Student: Which surface does the binder cover? The target is a phage head-tail joining protein domain-containing protein from Planctopirus.

Target sequence: MDMSDSISAALHTMKLINGATVIYRRGNQSVELVGVRGQSKQRGYNADGLEITWQSHEWTFHSDELELAGTVITPTRGDTIEETIDGQLRVYAVTHLNPAQQPYEWEDFRGLVTRIHNVLQSVT

Starting binder: SEDDEEEIEELRVLMRFLRRTKRPLGPYIRKLEKSGSPKDAKKIKEFRKTYKELKKTLKEYQKEVDKLQ

Modelled complex:
Amino acid sequence: MDMSDSISAALHTMKLINGATVIYRRGNQSVELVGVRGQSKQRGYNADGLEITWQSHEWTFHSDELELAGTVITPTRGDTIEETIDGQLRVYAVTHLNPAQQPYEWEDFRGLVTRIHNVLQSVT
Amino acid sequence: SEDDEEEIEELRVLMRFLRRTKRPLGPYIRKLEKSGSPKDAKKIKEFRKTYKELKKTLKEYQKEVDKLQ
Repeated sequence: MDMSDSISAALHTMKLINGATVIYRRGNQSVELVGVRGQSKQRGYNADGLEITWQSHEWTFHSDELELAGTVITPTRGDTIEETIDGQLRVYAVTHLNPAQQPYEWEDFRGLVTRIHNVLQSVT
Repeated sequence: SEDDEEEIEELRVLMRFLRRTKRPLGPYIRKLEKSGSPKDAKKIKEFRKTYKELKKTLKEYQKEVDKLQ
């Protein structure tokens, strides 16, 4: 049994239940996608060396749908995800959880499902 | 072993993702059944199949985790 195929199929189901249509944008390039929002628990240490925890906002997509100008891309800082709810535009900035890590993770070993770390930047 | 511990963690991450999918699916199927629309009959059948497959897969992965511990 292929675990990556199971994750990819599960994401398809999650999109049908709780999917949101968003615009993924990099500069003047964009693509309309259906994504699933979520949270992940994060751990870190403050300046005093004490362990802290928080919830990171996540957008999850099929990796091959992250395509700009005909090329499948990986998320980077500077990209945004835009969602319109009741006439209000929400812009989420793709962000690193820490400077040594990329702003996304694969949910599976083949990289079929990409989970993107982000923060709500604006609501207009 | 370290290889076994890595595989266990991989299985646990996968199982957590599948549970995230399965948890809202039951209530969603019940919502569709309650509406009673004939347009949803095929969709309900497909989602019930998916629910059973998720449940079976989660059981299989739990057995694999148990075997490695």

Tutor: The site is a largely hydrophobic helical face, from target Met3 to Ile17, beside strands and a loop carrying Glu107, Asp108 and Phe109. Every structure and outcome here is computed, not measured. Each mutant is built on and compared with the reference, the best design so far.

Student: What does p.Glu10Asp/p.Arg20His/p.Leu25Pro do in the binder's first helix?

Tutor: The starting binder has no reliable placement, so its contacts are unknown. This mutant is predicted to bind more weakly and is also unplaced. Proline can disrupt a helix, but any of the three mutations could be responsible.

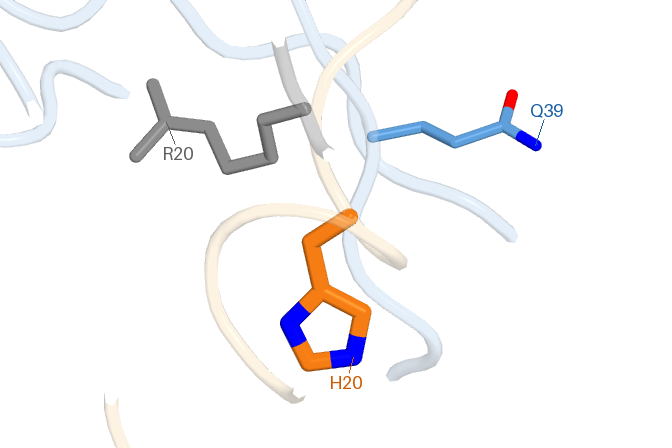
Binder p.Arg20His near target Gln39, with the old binder overlaid on the new pose, old side chain gray, new orange and target residues blue. Only one of the repeated predictions is pictured each time, with dashes for its possible hydrogen bonds; a bond that most other predictions lack is treated as absent in the text.

Student: And p.Arg20Lys, still without known contacts?

Tutor: Predicted binding hardly changes. Lys20 just grazes target Met14, and keeping a long, positive side chain may explain the tolerance.

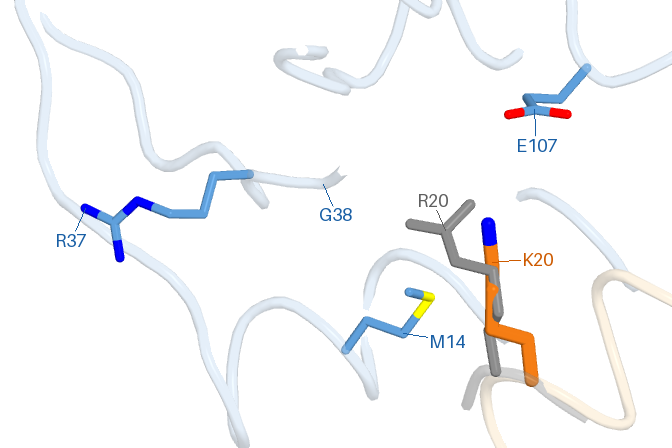
Binder p.Arg20Lys with target Met14, Arg37, Gly38 and Glu107.

Student: What about p.Phe17Tyr/p.Arg20Gln?

Tutor: Neither original residue has an established partner. The pair is predicted to bind more weakly. It adds a hydroxyl and removes a charge, but without a trustworthy pose I cannot say which matters.

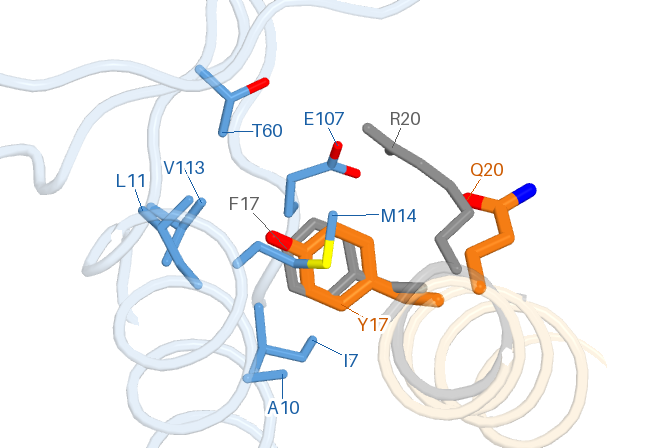
Binder p.Phe17Tyr/p.Arg20Gln with target Ile7, Leu11, Met14 and Glu107.

Student: How does p.Val13Phe/p.Phe17Met/p.Leu18Tyr fare?

Tutor: These hydrophobic positions also lack known contacts. The mutant is expected to bind more weakly, and it remains unplaced, so no contacts explain the result.

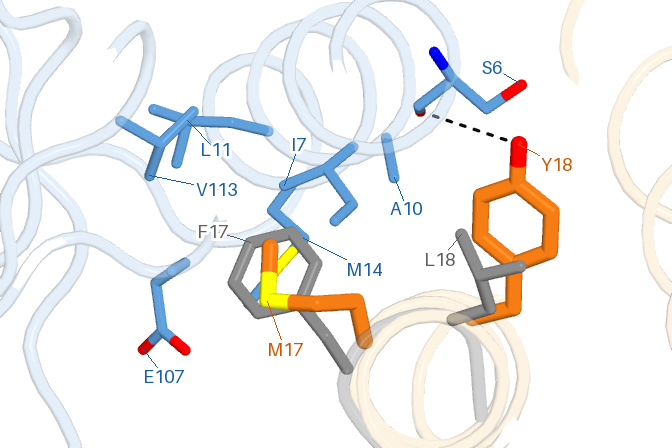
Binder p.Phe17Met/p.Leu18Tyr with target Ser6, Ile7, Leu11 and Met14.

Student: Suppose the unplaced Arg20 becomes aromatic, with p.Arg20Tyr?

Tutor: That is predicted to bind more weakly, again with no dependable pose. Since lysine is tolerated, charge or flexibility may matter here.

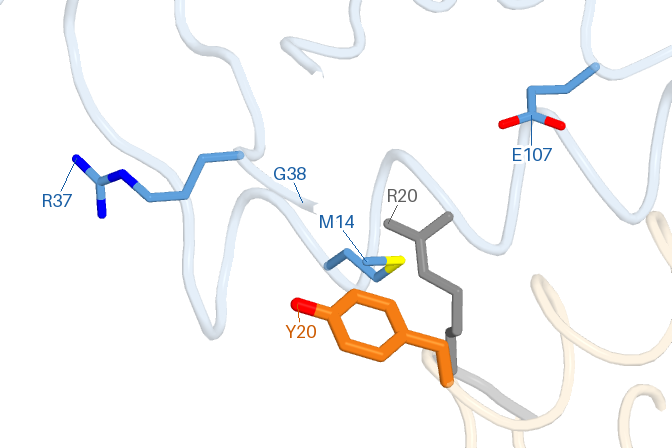
Binder p.Arg20Tyr with target Met14, Arg37, Gly38 and Glu107.

Student: What does p.Leu11Ala do?

Tutor: Leu11 has no known partner, and predicted binding stays about level. The placement is still uncertain, so we learn little about what this position needs.

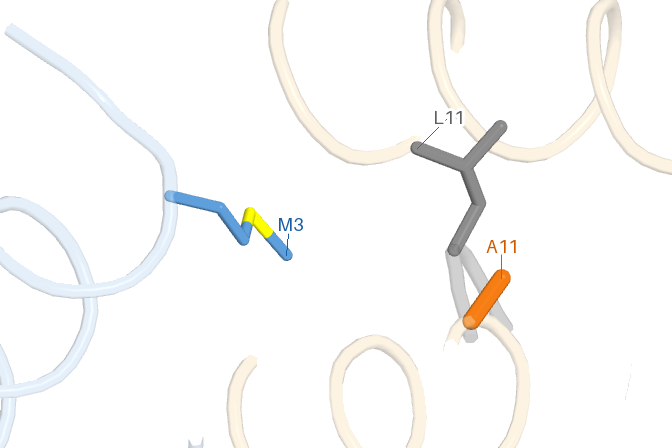
Binder p.Leu11Ala with target Met3.

Student: And p.Phe17Leu/p.Leu25Phe?

Tutor: This exchanges two residues whose contacts are undetermined, and it is predicted to bind more weakly. No clear pose emerges, though shape may matter, since the composition is unchanged.

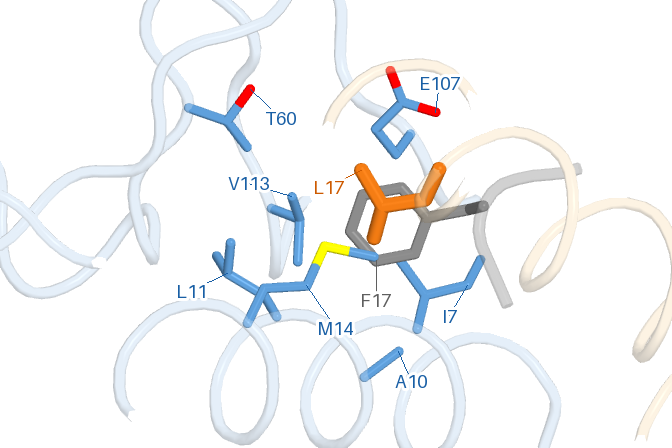
Binder p.Phe17Leu with target Ile7, Leu11, Met14 and Val113.

Student: What happens with p.Glu10Met/p.Phe47Leu, one in each helix?

Tutor: Neither starts with a known contact, and the prediction shows no real change in binding. Met10 does lie against target Met3 and Phe109, while Leu47 brushes Thr13 and Leu16, but these contacts bring no evident gain.

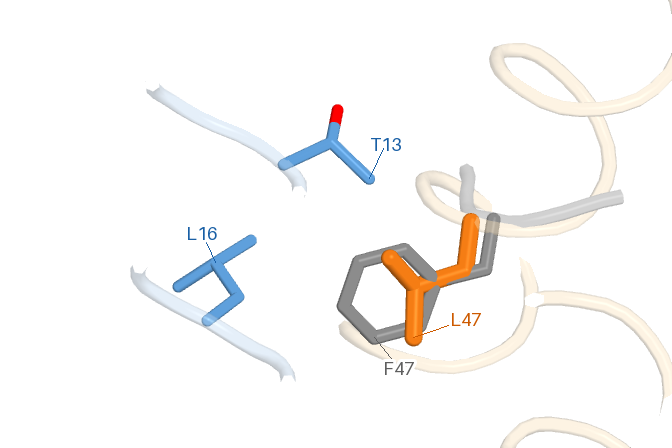
Binder p.Phe47Leu with target Thr13 and Leu16.

Student: What about p.Pro24Gln?

Tutor: Pro24 sits in the first helix, with no established target contact. The mutant is predicted to bind more tightly and becomes the reference. Gln24 only skims target Met14, Ile17 and Asn18, so the benefit may come from the backbone: glutamine can donate the helical hydrogen bond that proline cannot.

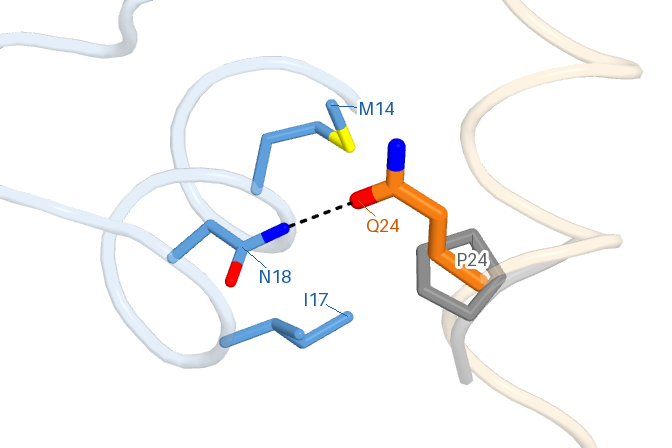
Binder p.Pro24Gln with target Met14, Ile17 and Asn18.

Student: From there, what does p.Glu7Arg/p.Glu10Ala/p.Val13Leu do?

Tutor: Binder Glu7 grazes target Met3, Glu10 rests on Phe109, and Val13 lightly touches Glu107. This mutant is predicted to bind far more tightly and takes over as the reference. Arg7 still only grazes Met3, but Ala10 nestles against Met3 and Phe109, and Leu13 against Glu107 and Asp108. Binder Arg20 gains a salt bridge with Glu107, though it also nears the positive Arg115. Removing acids beside an acidic loop and improving nonpolar packing could both help, but no single mutation can take the credit.

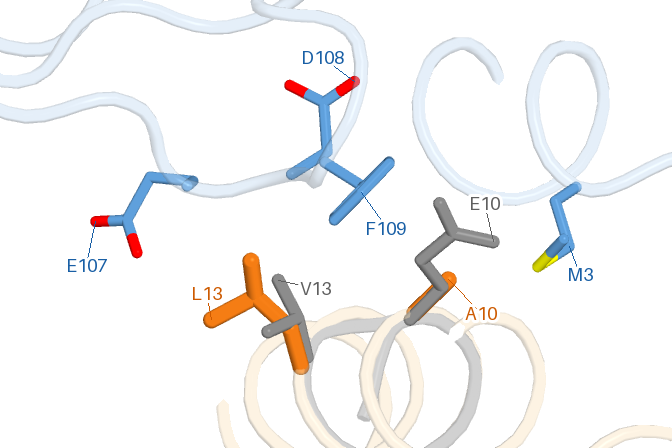
Binder p.Glu10Ala/p.Val13Leu with target Met3, Glu107, Asp108 and Phe109, the old binder overlaid on the new pose.

Student: How about p.Phe17Trp/p.Thr21Phe?

Tutor: Binder Phe17 sits among target Ile7, Ala10, Leu11, Met14, Glu107 and Val113, and Thr21 lies against Ala10, Thr13 and Met14. The pair is predicted to bind far more weakly, and the binder loses its reliable placement. Enlarging two closely packed residues probably overcrowds the interface, though either might suffice.

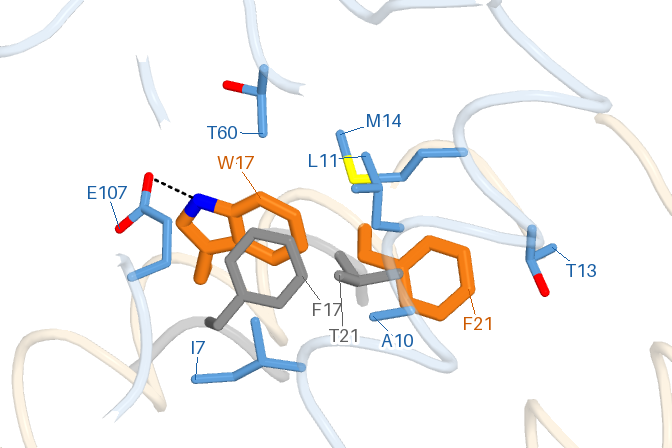
Binder p.Phe17Trp/p.Thr21Phe with target Ile7, Ala10, Leu11, Thr13 and Met14.

Student: And p.Leu14Met/p.Thr21Leu?

Tutor: Binder Leu14 covers target Met3, Ser6 and Ile7, with Thr21 as before. This one is expected to bind more weakly. Leu21 keeps its partners, while binder Met14 leaves Ser6 and reaches Asp108 and Phe109. Binder Tyr61 gains Met3 and Leu18 moves from Ser6 to Ile7, but Ala10 loses Met3 and Arg20 its salt bridge. The longer side chains may nudge the helix out of position.

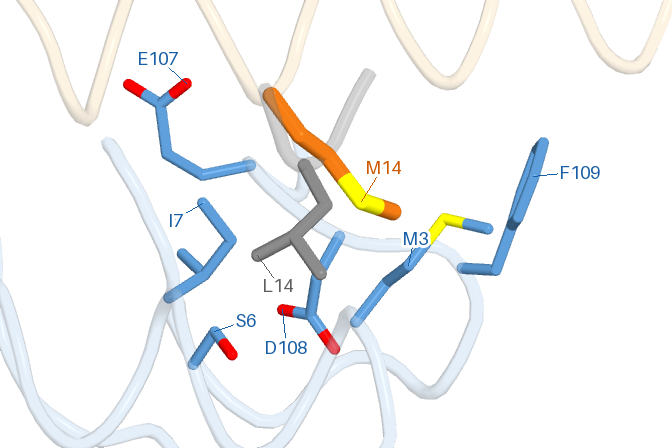
Binder p.Leu14Met with target Met3, Ser6, Ile7, Asp108 and Phe109.

Student: What does p.Gln24Met/p.Thr57Glu do?

Tutor: Binder Gln24 skims target Met14 and Ile17, and Thr57, in the second helix, just reaches Ser6. The mutant is predicted to bind more tightly, making it the reference. Met24 settles onto Met14, Ile17 and Asn18, while Glu57 lies against Met1 and hydrogen-bonds to Ser6. Binder Glu9 also meets Phe109 and Tyr61 meets Met3, although Leu18 leaves Ser6. A flexible hydrophobic chain plausibly suits the first patch and a hydrogen-bond acceptor the serine, but their shares are unknown.

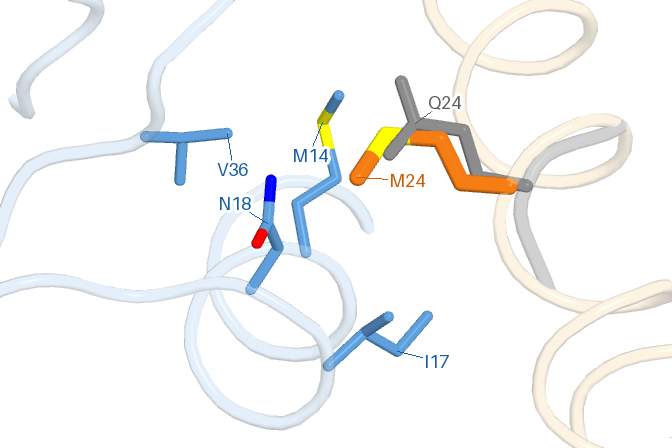
Binder p.Gln24Met with target Met14, Ile17, Asn18 and Val36.

Student: What about p.Leu25Trp?

Tutor: Binder Leu25 rests on target Thr13 and Ile17. With tryptophan, it is predicted to bind far more weakly, and the pose becomes unreliable. The large, rigid indole probably cannot fit against the target helix.

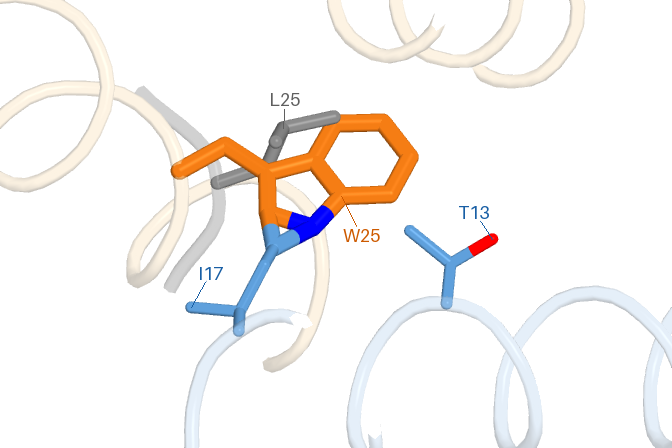
Binder p.Leu25Trp with target Thr13 and Ile17.

Student: And p.Arg20Asn/p.Leu25Phe?

Tutor: Leu25 is as just described, and binder Arg20 lies on target Met14 and pairs with Glu107, near Arg115. The prediction is that this mutant binds more weakly. Phe25 retains Thr13 and Ile17, but Asn20 forms no salt bridge and scarcely reaches Met14, and binder Met24 loses Asn18. Lost charge and reach are a likely cause, though the bulkier Phe25 may contribute.

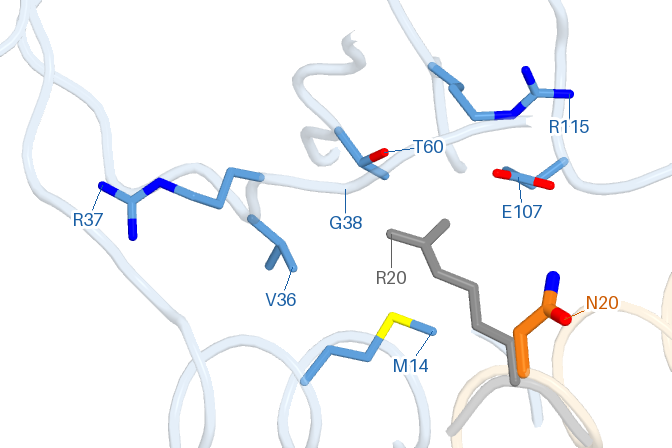
Binder p.Arg20Asn with target Met14, Thr60, Glu107 and Arg115.

Student: How does p.Leu11Phe/p.Glu60Tyr compare?

Tutor: Binder Leu11 leans on target Met3, while Glu60 has no lasting target contact. Binding is predicted to be much the same. Phe11 keeps Met3 and Tyr60 finds no steady partner, suggesting that both positions have room to spare.

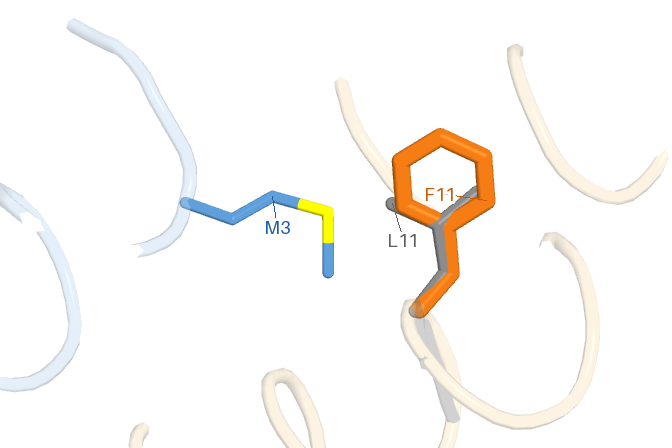
Binder p.Leu11Phe with target Met3.

Student: What happens with p.Ala10Arg/p.Leu14Ile/p.Glu57Leu?

Tutor: Binder Ala10 touches target Met3 and Phe109, Leu14 covers Met3, Ser6 and Ile7, and Glu57 meets Met1 and bonds to Ser6. Together the mutations are predicted to make it bind more weakly. Arg10 keeps only Phe109, Ile14 only Met3, and Leu57 cannot make the hydrogen bond. Binder Glu6 and Glu9 lose Phe109, and Leu11 loses Met3. That loosening apparently outweighs Leu18 regaining Ser6 and a new hydrogen bond from Arg20 to target Thr60.

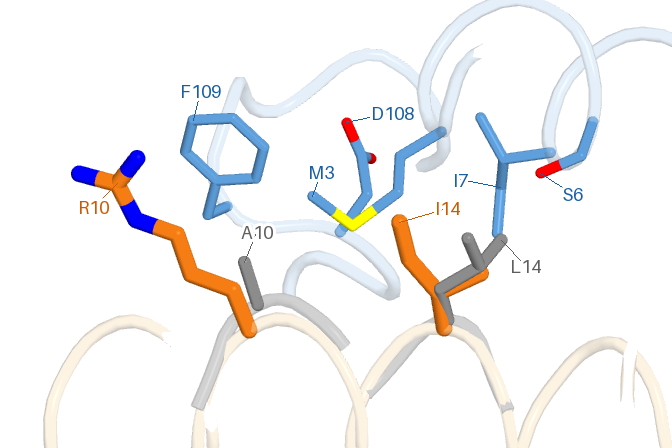
Binder p.Ala10Arg/p.Leu14Ile with target Met3, Ser6, Ile7 and Phe109.

Student: And p.Glu9Arg/p.Phe17Met?

Tutor: Binder Glu9 rests on target Phe109, and Phe17 occupies its hydrophobic pocket. This mutant is predicted to bind more weakly, even though Arg20 is no longer close to Arg115. Arg9 has no steady contact, and Met17 keeps target Ile7, Leu11 and Met14 but loses Ala10, Glu107 and Val113. Methionine may underfill the space, although both mutations cost contacts.

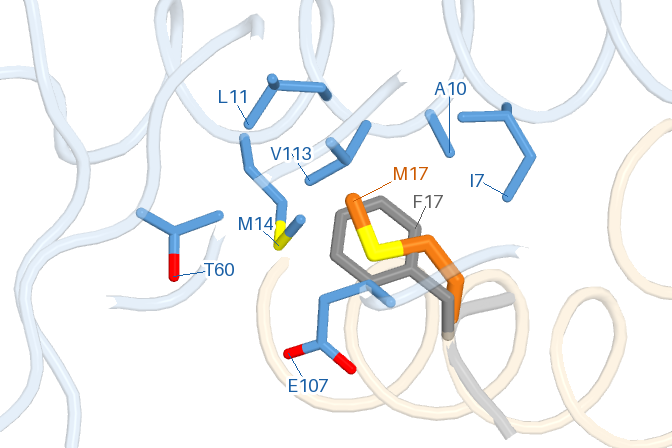
Binder p.Phe17Met with target Ile7, Ala10, Leu11, Met14, Glu107 and Val113.

Student: Which design comes out best overall?

Tutor: The reference reached with p.Gln24Met/p.Thr57Glu. Relative to the start it carries p.Glu7Arg/p.Glu10Ala/p.Val13Leu/p.Pro24Met/p.Thr57Glu, and it is predicted to bind far more tightly, with a confidently modelled interface.

Final binder: SEDDEERIEALRLLMRFLRRTKRMLGPYIRKLEKSGSPKDAKKIKEFRKTYKELKKELKEYQKEVDKLQ

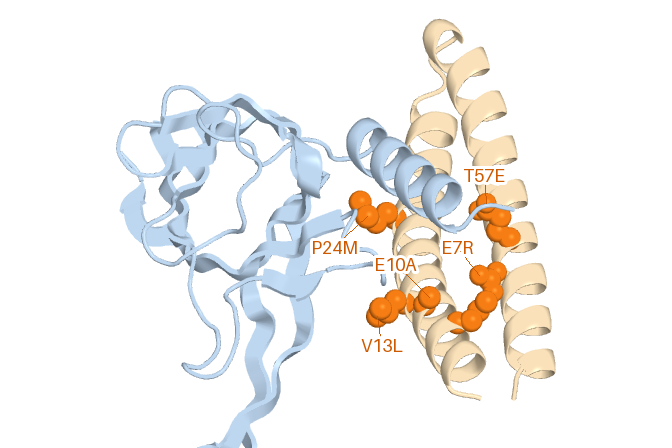
The final complex, with the target pale blue, the binder pale orange and side chains that differ from the start as orange spheres.

Student: So what does this target want from a binder?

Tutor: The predictions favor a helix with closely fitted, mostly nonpolar side chains. Binder Phe17 sits centrally among target Ile7, Leu11, Met14 and Val113, flanked by Leu14 and a compact Thr21. At one end, a small Ala10 and Leu13 meet the loop around target Phe109. At the other, Met24 and Leu25 cover target Ile17. A long, positive residue at binder position 20 can pair with target Glu107, while Glu57 and Tyr61 from the second helix hydrogen-bond to target Ser6. Many of these preferences rest on combined mutations, so they are tentative.

Binder positions 11 and 60 appear tolerant. The predictions argue against proline at 24, tryptophan at 25 and losing the positive charge at 20, and, less directly, against replacing Phe17 or Leu14 or adding bulk at 21.